The target is the sulfurtransferase TusA from Rhodobacterales.

Target sequence: MEPTLTIDARGLLCPLPVLKLQKRIKSLAAGNVLELIADDPAAVIDVPHYCNESGNELVKTEERETSTAYFVRKIA

Starting nanobody, numbered sequentially along the chain: QVQLQESGGGLVQAGGSLRLSCAASGYTSGIELMGWYRQAPGKEREFVAAIDDDGGTKYADSVKGRFTISRDNAKNTVYLQMNSLKPEDTAVYYCAADRRYSTDGGYWGQGTQVTVSS

Backbone model:
């Protein structure tokens, strides 16, 4: 999957990764996908929670060597 | 590279106030988010407050109504006004910052001690 935008939030603790996601996704068109890269374990819970509250879709997660990528689609 | 320097910590009685400052220096162009975390002995570092470059703020529930974060973009400095302090606010307070287009994650200060006596 090729995202429209990638945010590198490694080294940040929640909620900062989600705050970056929330701010940047506003500039995307509906259907576009944002990739958020985070290494705080709390993001495993915080990102899906943000998606439920915002109505945006968590399309997939991808585990990497020292981080996790969260792919979030802008719905509206 | 960004360096963050906290100041303003100290000892205060419960009910008192302190104002923390965090000055960013170095390559400060594009700093988008600045904020505060704190860590008490034996506990994990926890979020306190954050402010973005448009003035948007977020607070931990435990400090809402008592703490106010503000920012001087010209000085690349963030402030934390802490009122109605409680013993449970005792911690080392760390400044954090991140640039809009960072590829190396965020930046952290070395911390400033806040101690609230009962």

Every structure here is a model, and each verdict of tighter, weaker or unchanged binding comes from computation rather than measurement.

The first round pairs Ala50Met in CDR2 with Gly106Ile in CDR3, and the pair is predicted to be tolerated, with binding about the same. Both original residues only graze the target. Met50 now rests against target Leu16 and Leu19, and Ile106 against target Leu12, Leu13 and Leu16. Hydrophobic side chains suit this leucine-rich patch, but the added contact brings no clear gain, so the starting design remains the incumbent, the best so far.

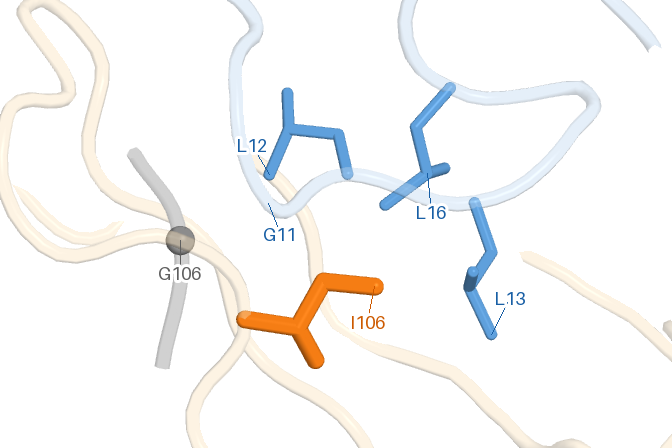
Gly106Ile beside target Gly11, Leu12, Leu13 and Leu16, with the old residue in gray, the new in orange and the target in blue. Only one of the repeated predictions is pictured each time, with dashes for its possible hydrogen bonds; a bond that most other predictions lack is treated as absent in the text.

With Asp98Leu, Arg99Gln and Thr103Leu, all in CDR3, the nanobody is predicted to bind far more tightly. Asp98 forms a salt bridge with target Lys20 but also lies against target Leu12, an awkward neighbour for a charge. Leu98 gives up the bridge and nestles among target Ala9, Leu12, Leu16 and Lys20. Gln99 preserves a backbone hydrogen bond to Lys20, while Leu103 settles onto target Thr6 and Asp8, on a strand that Thr103 hardly reaches. Binder Gly105 also gains a backbone hydrogen bond to Asp8. Better nonpolar contact is a likely cause, though the credit cannot be divided. All three substitutions enter the incumbent.

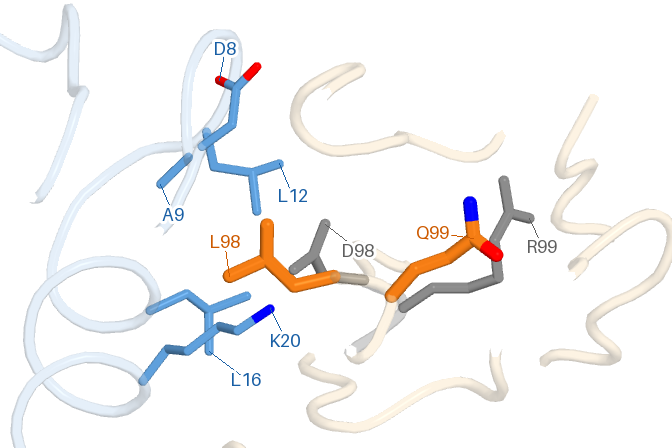
Asp98Leu and Arg99Gln with target Asp8, Ala9, Leu12, Leu16 and Lys20.

Next comes Tyr101Asp in CDR3, and computed binding goes up. Where the tyrosine leans on target Arg24, the aspartate forms a salt bridge with it. The bridge to target Lys23 also passes from binder Asp52 to binder Glu32. Lys20, Lys23 and Arg24 make one face of a target helix positively charged, which probably explains why an acid serves better than a ring. Asp101 is carried forward.

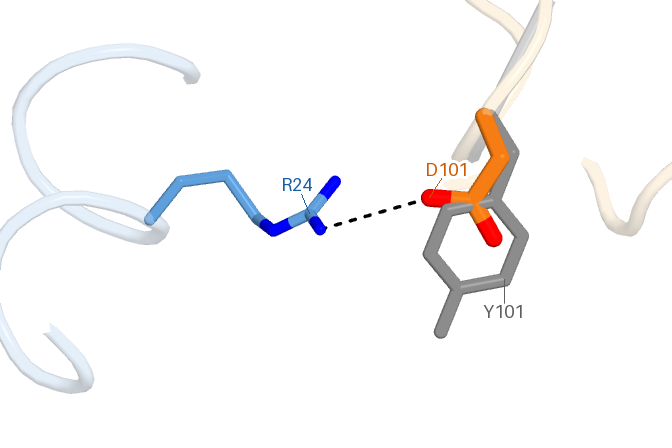
Tyr101Asp next to target Arg24.

The variant combining Glu32Asp in CDR1 with Gln99Lys and Leu103Val is predicted to bind more weakly. Glu32 pairs with target Lys20, Lys23 and Arg24, whereas Asp32, one methylene shorter, reaches only Lys20. Lys99 loses the backbone hydrogen bond to Lys20 and brings positive charge toward a positive surface. Val103 slips off target Thr6 and only brushes Asp8. Any of these could contribute, and none is kept.

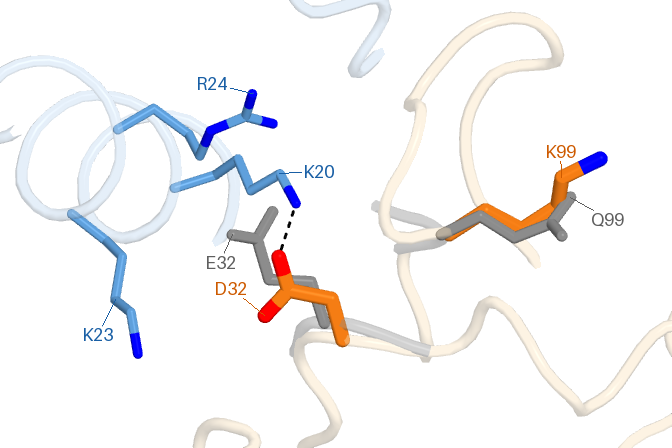
Glu32Asp and Gln99Lys with target Lys20, Lys23 and Arg24.

Glu32Phe together with Asp54Met in CDR2 is predicted to be severely damaging. The variant cannot be placed reliably on the target, so only the old contacts offer evidence. Glu32 engages the basic face of the helix, and Asp54 pairs with target Lys23. Replacing both acids with hydrophobic residues plausibly removes much of the attraction to that face. The incumbent stands.

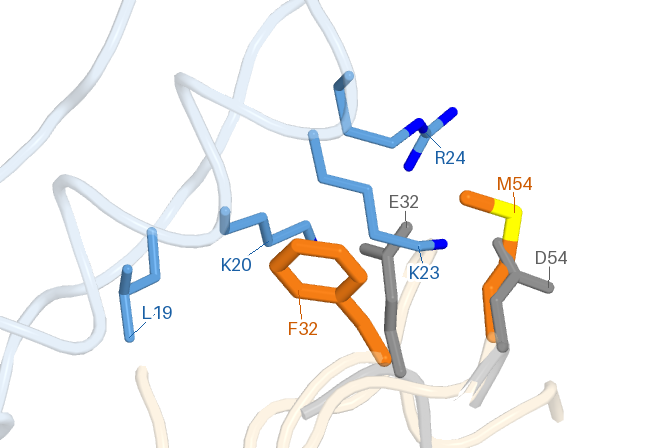
Glu32Phe and Asp54Met laid onto the incumbent's pose, with target Leu19, Lys20, Lys23 and Arg24.

On Ala96Met alone, at the base of CDR3, computed binding goes down sharply. Ala96 lies just within reach of target Leu12 and Leu16, and methionine might seem a natural way to fill the gap. Yet no dependable model of the complex emerges. The likely reading is that the space is too tight for a long side chain, so alanine stays.

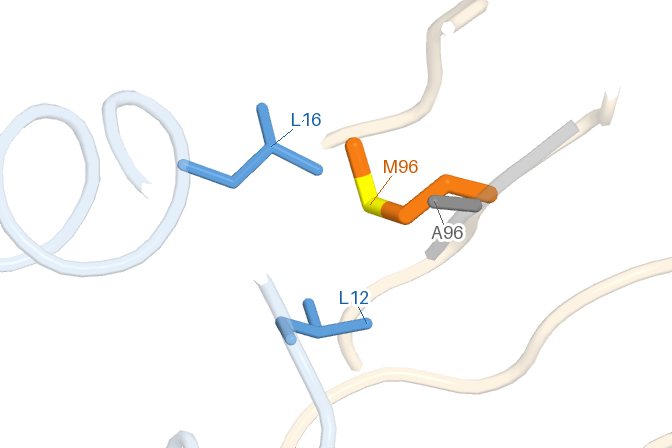
Ala96Met superimposed on the incumbent's pose, near target Leu12 and Leu16.

The following round makes Asp101Phe, Leu103Phe and Gly105Ala, and the result is predicted to bind far more weakly. Phe101 finds no lasting partner, forfeiting the salt bridge with target Arg24. Phe103 holds on to target Thr6 but not Asp8, and Ala105 lacks the backbone hydrogen bond that glycine makes to Asp8. Binder Leu98 also leaves target Ala9. CDR3 appears to loosen on both helix and strand, and the set is discarded.

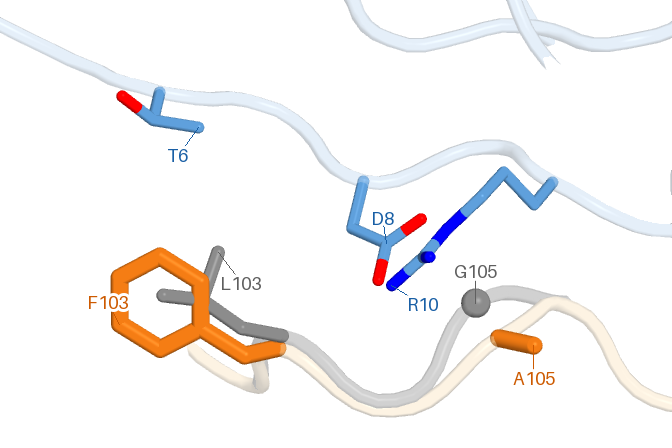
Leu103Phe and Gly105Ala with target Thr6, Asp8 and Arg10.

For Leu33Tyr in CDR1 with Asp54Ser, computed binding goes down steeply. In the incumbent, Leu33 sits against target Leu19 and Lys20, and Asp54 pairs with target Lys23. The variant has no trustworthy bound arrangement. Serine cannot form a salt bridge, and tyrosine may push a hydroxyl into a nonpolar spot, but this round cannot separate those explanations. Neither substitution is adopted.

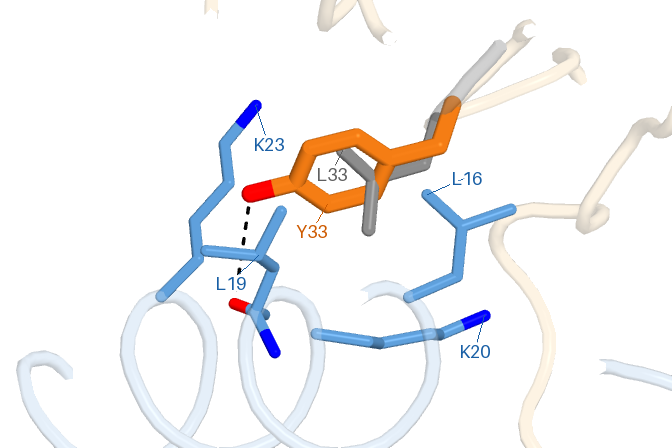
Leu33Tyr with target Leu16, Leu19, Lys20 and Lys23.

Leu103Asn, made by itself, is predicted to be strongly damaging. Leucine covers target Thr6 and Asp8, while the similarly sized but polar asparagine only skims Asp8. Farther away, binder Glu32 loses its salt bridge with target Lys23. This substitution isolates position 103 and suggests that nonpolar contact matters there, even though the target residues beneath it are polar. Leucine is retained.

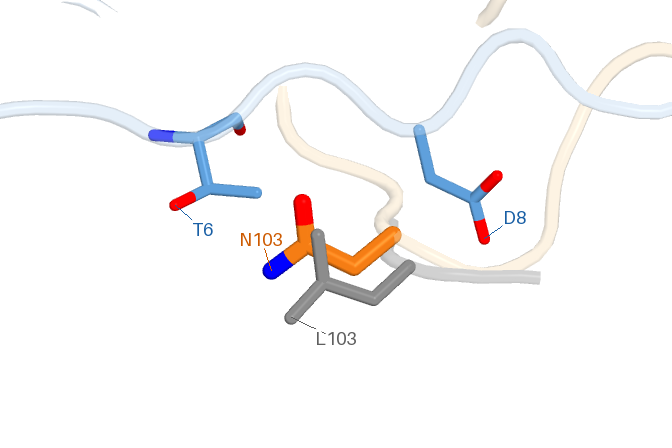
Leu103Asn beside target Thr6 and Asp8.

Leu33Phe is predicted to be tolerated, with no clear change in binding. The ring keeps leucine's contacts with target Leu19 and Lys20 and extends to Leu16 and Lys23. Binder Asp52 regains its bridge to Lys23, while binder Glu32 lies less snugly against that lysine. Since a ring fits here, the earlier loss with tyrosine more likely reflects its hydroxyl or the accompanying Asp54Ser. The incumbent keeps Leu33.

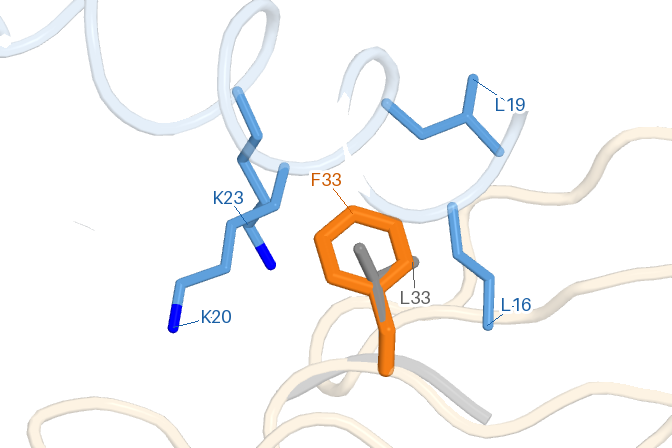
Leu33Phe among target Leu16, Leu19, Lys20 and Lys23.

When Glu32Asp is paired with Leu103Arg, the nanobody is predicted to bind more weakly. Asp32 again reaches target Lys20 but not Lys23 or Arg24. Arg103 might be expected to pair with target Asp8, yet it makes only glancing contact with Asp8 and Arg10. Binder Asp101 also loses its bridge to Arg24. Reduced charge pairing and the missing leucine could both be responsible, and the incumbent is unchanged.

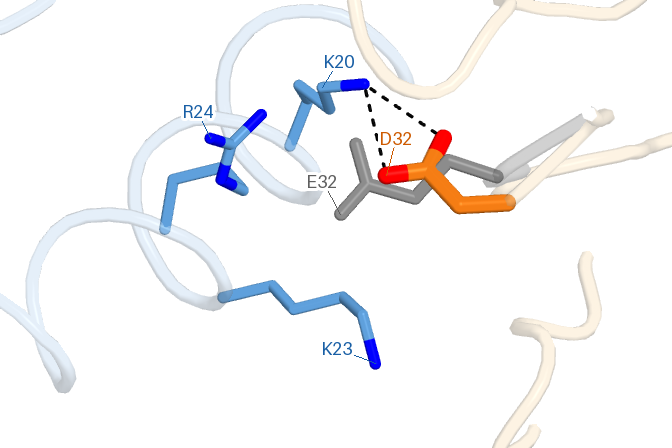
Glu32Asp facing target Lys20, Lys23 and Arg24.

With Ser102His in CDR3, computed binding goes down. Serine scarcely meets target Asp8, whereas histidine lies against target Leu5 and Arg24 and makes a backbone-to-backbone hydrogen bond with Asp8. Meanwhile, binder Glu32 loses its bridge to target Lys23 and its close fit against Arg24, and binder Asp52 comes away from Lys23. The bulkier residue seems to buy local contacts at the expense of more valuable ones, and it is not kept.

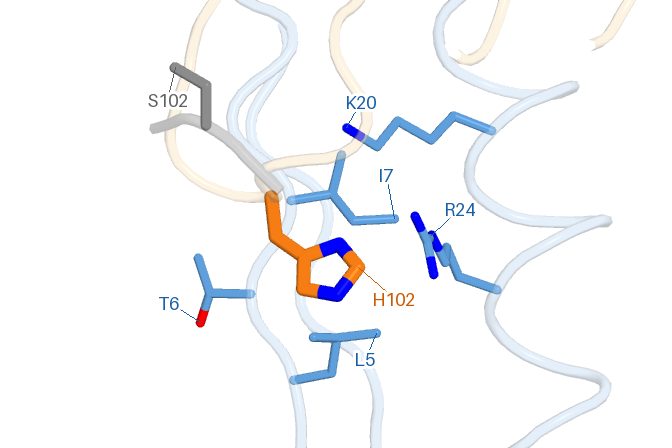
Ser102His, with the old binder laid onto the new pose, near target Leu5, Thr6, Ile7, Lys20 and Arg24.

Asp52His and Asp53Met in CDR2, along with Leu98Ile, are predicted to be heavily damaging. The bound position becomes too uncertain to read new contacts. In the incumbent, Asp52 touches target Lys23, Asp53 forms a salt bridge with it, and Leu98 fills the site beside target Leu12 and Leu16. Losing negative charge may be the problem, or isoleucine's branch near the backbone may fit poorly. All three are dropped.

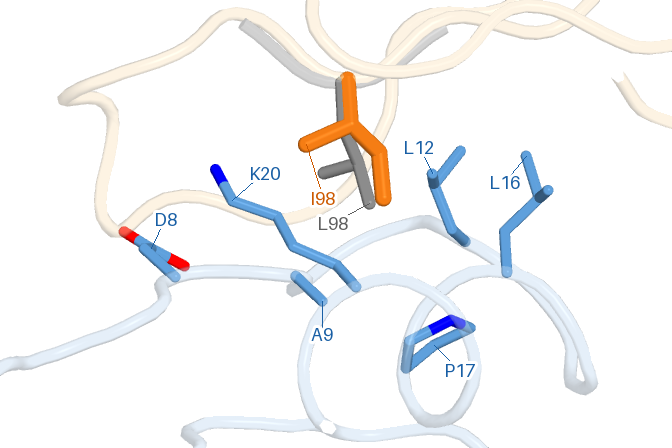
Leu98Ile placed on the incumbent's pose, with target Asp8, Ala9, Leu12, Leu16, Pro17 and Lys20.

The variant carrying Gly105Asn and Gly106His is predicted to bind much more weakly. The incumbent's glycines hydrogen-bond through their backbones, Gly105 to target Asp8 and Gly106 to the backbone of target Arg10. The variant yields no reliable complex. Side chains may obstruct this close approach or alter the loop's shape, although Ile106 is accepted in the first round, with a different CDR3. Both glycines stay.

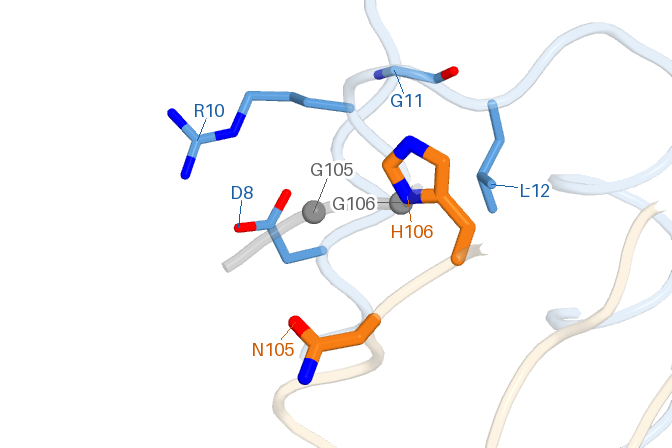
Gly105Asn and Gly106His with target Asp8, Arg10, Gly11 and Leu12.

Asp54Glu and Leu103Gln follow, and computed binding goes down by a wide margin. Glu54 keeps the negative charge and touches target Lys23, but no longer forms the salt bridge. Gln103 sits only loosely over target Thr6 and Asp8. This echoes Leu103Asn, so a polar residue at 103 could account for the loss, though Glu54 may add to it. The incumbent holds.

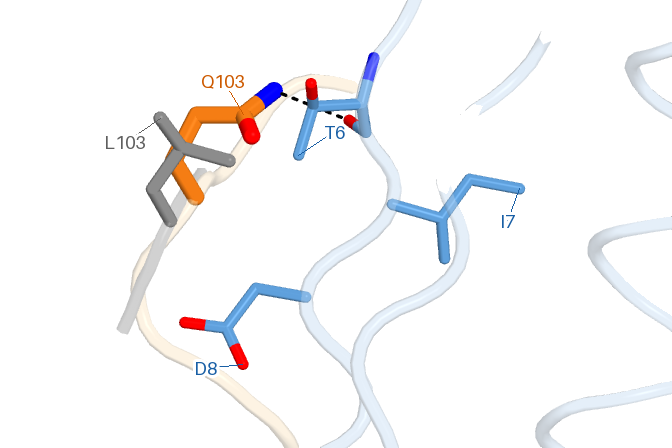
Leu103Gln near target Thr6, Ile7 and Asp8.

Met34Tyr in CDR1 with Ser102Gly is predicted to be advantageous. Met34 has no persistent contact with the target, and Tyr34 only grazes target Leu16. Gly102, like serine, is at the margin of target Asp8. The contacts do not explain the gain. Glycine may let CDR3 bend more comfortably, or tyrosine may support the binder's own structure. Both join the incumbent.

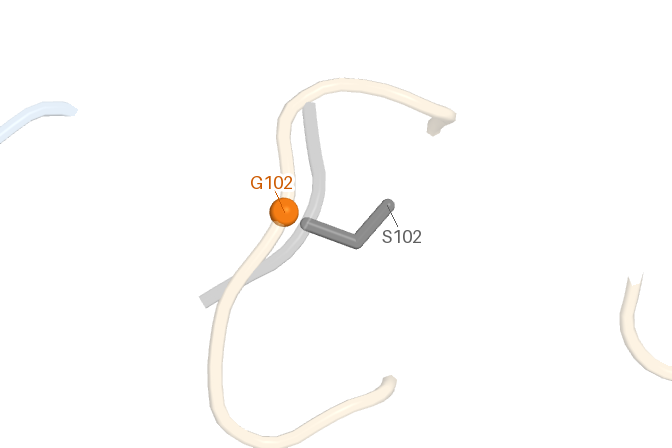
Ser102Gly, with no target residue close enough to be drawn.

With Tyr34Trp, Ala96Val and Asp104Ser, the nanobody is predicted to bind far more weakly. Trp34 has no steady partner on the target, and Ser104, like the aspartate, hardly meets target Asp8. Val96 presses on target Leu16, while binder Leu98 loses Leu16 and Ala9, and binder Glu32 loses its bridge to target Lys23. New backbone hydrogen bonds from CDR3 to target Asp8 and Lys20 do not compensate. Crowding at 96 would agree with Ala96Met, but is not isolated here. The set is rejected.

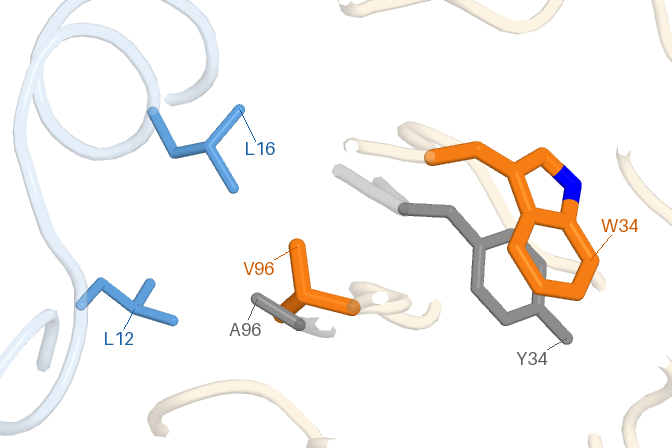
Ala96Val and Tyr34Trp with target Leu12 and Leu16.

The best design overall carries Met34Tyr, Asp98Leu, Arg99Gln, Tyr101Asp, Ser102Gly and Thr103Leu. It is predicted to bind far more tightly than the starting nanobody, and its interface is modelled with confidence.

Final sequence: QVQLQESGGGLVQAGGSLRLSCAASGYTSGIELYGWYRQAPGKEREFVAAIDDDGGTKYADSVKGRFTISRDNAKNTVYLQMNSLKPEDTAVYYCAALQRDGLDGGYWGQGTQVTVSS

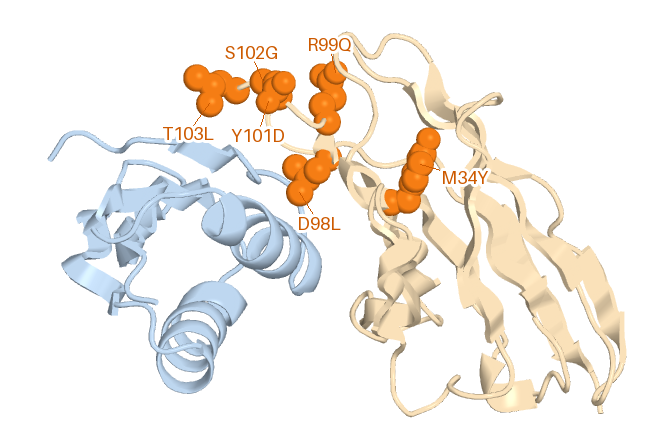
The whole final complex, with the target in pale blue, the binder in pale orange and side chains that differ from the start as orange spheres.

Against this target, the predictions favor acids facing the basic helix formed around target Lys20, Lys23 and Arg24. Binder Glu32 has the length to span that face, Asp53 and Asp54 pair with Lys23, and Asp101 pairs with Arg24. Among these, only Asp101 is tested in isolation, but every variant that replaces one of them fares worse, even when the charge is kept.

Beside the charges, the predictions favor well-fitted hydrophobic residues: leucine at binder position 98 against target Leu12 and Leu16, leucine or phenylalanine at 33 against target Leu19, and leucine at 103 over target Thr6 and Asp8. Framework residues Tyr37, Arg45, Phe47 and Trp108, never varied, cover the target from Gly11 to Leu16.

Where CDR3 runs close to the target, the predictions favor small residues: alanine at 96, glycine or serine at 102, and the glycines at 105 and 106, whose backbones bond to target Asp8 and Arg10. They argue against polar side chains at 103, bulk at 96 or 102, and any new contact that costs the salt bridges to the helix.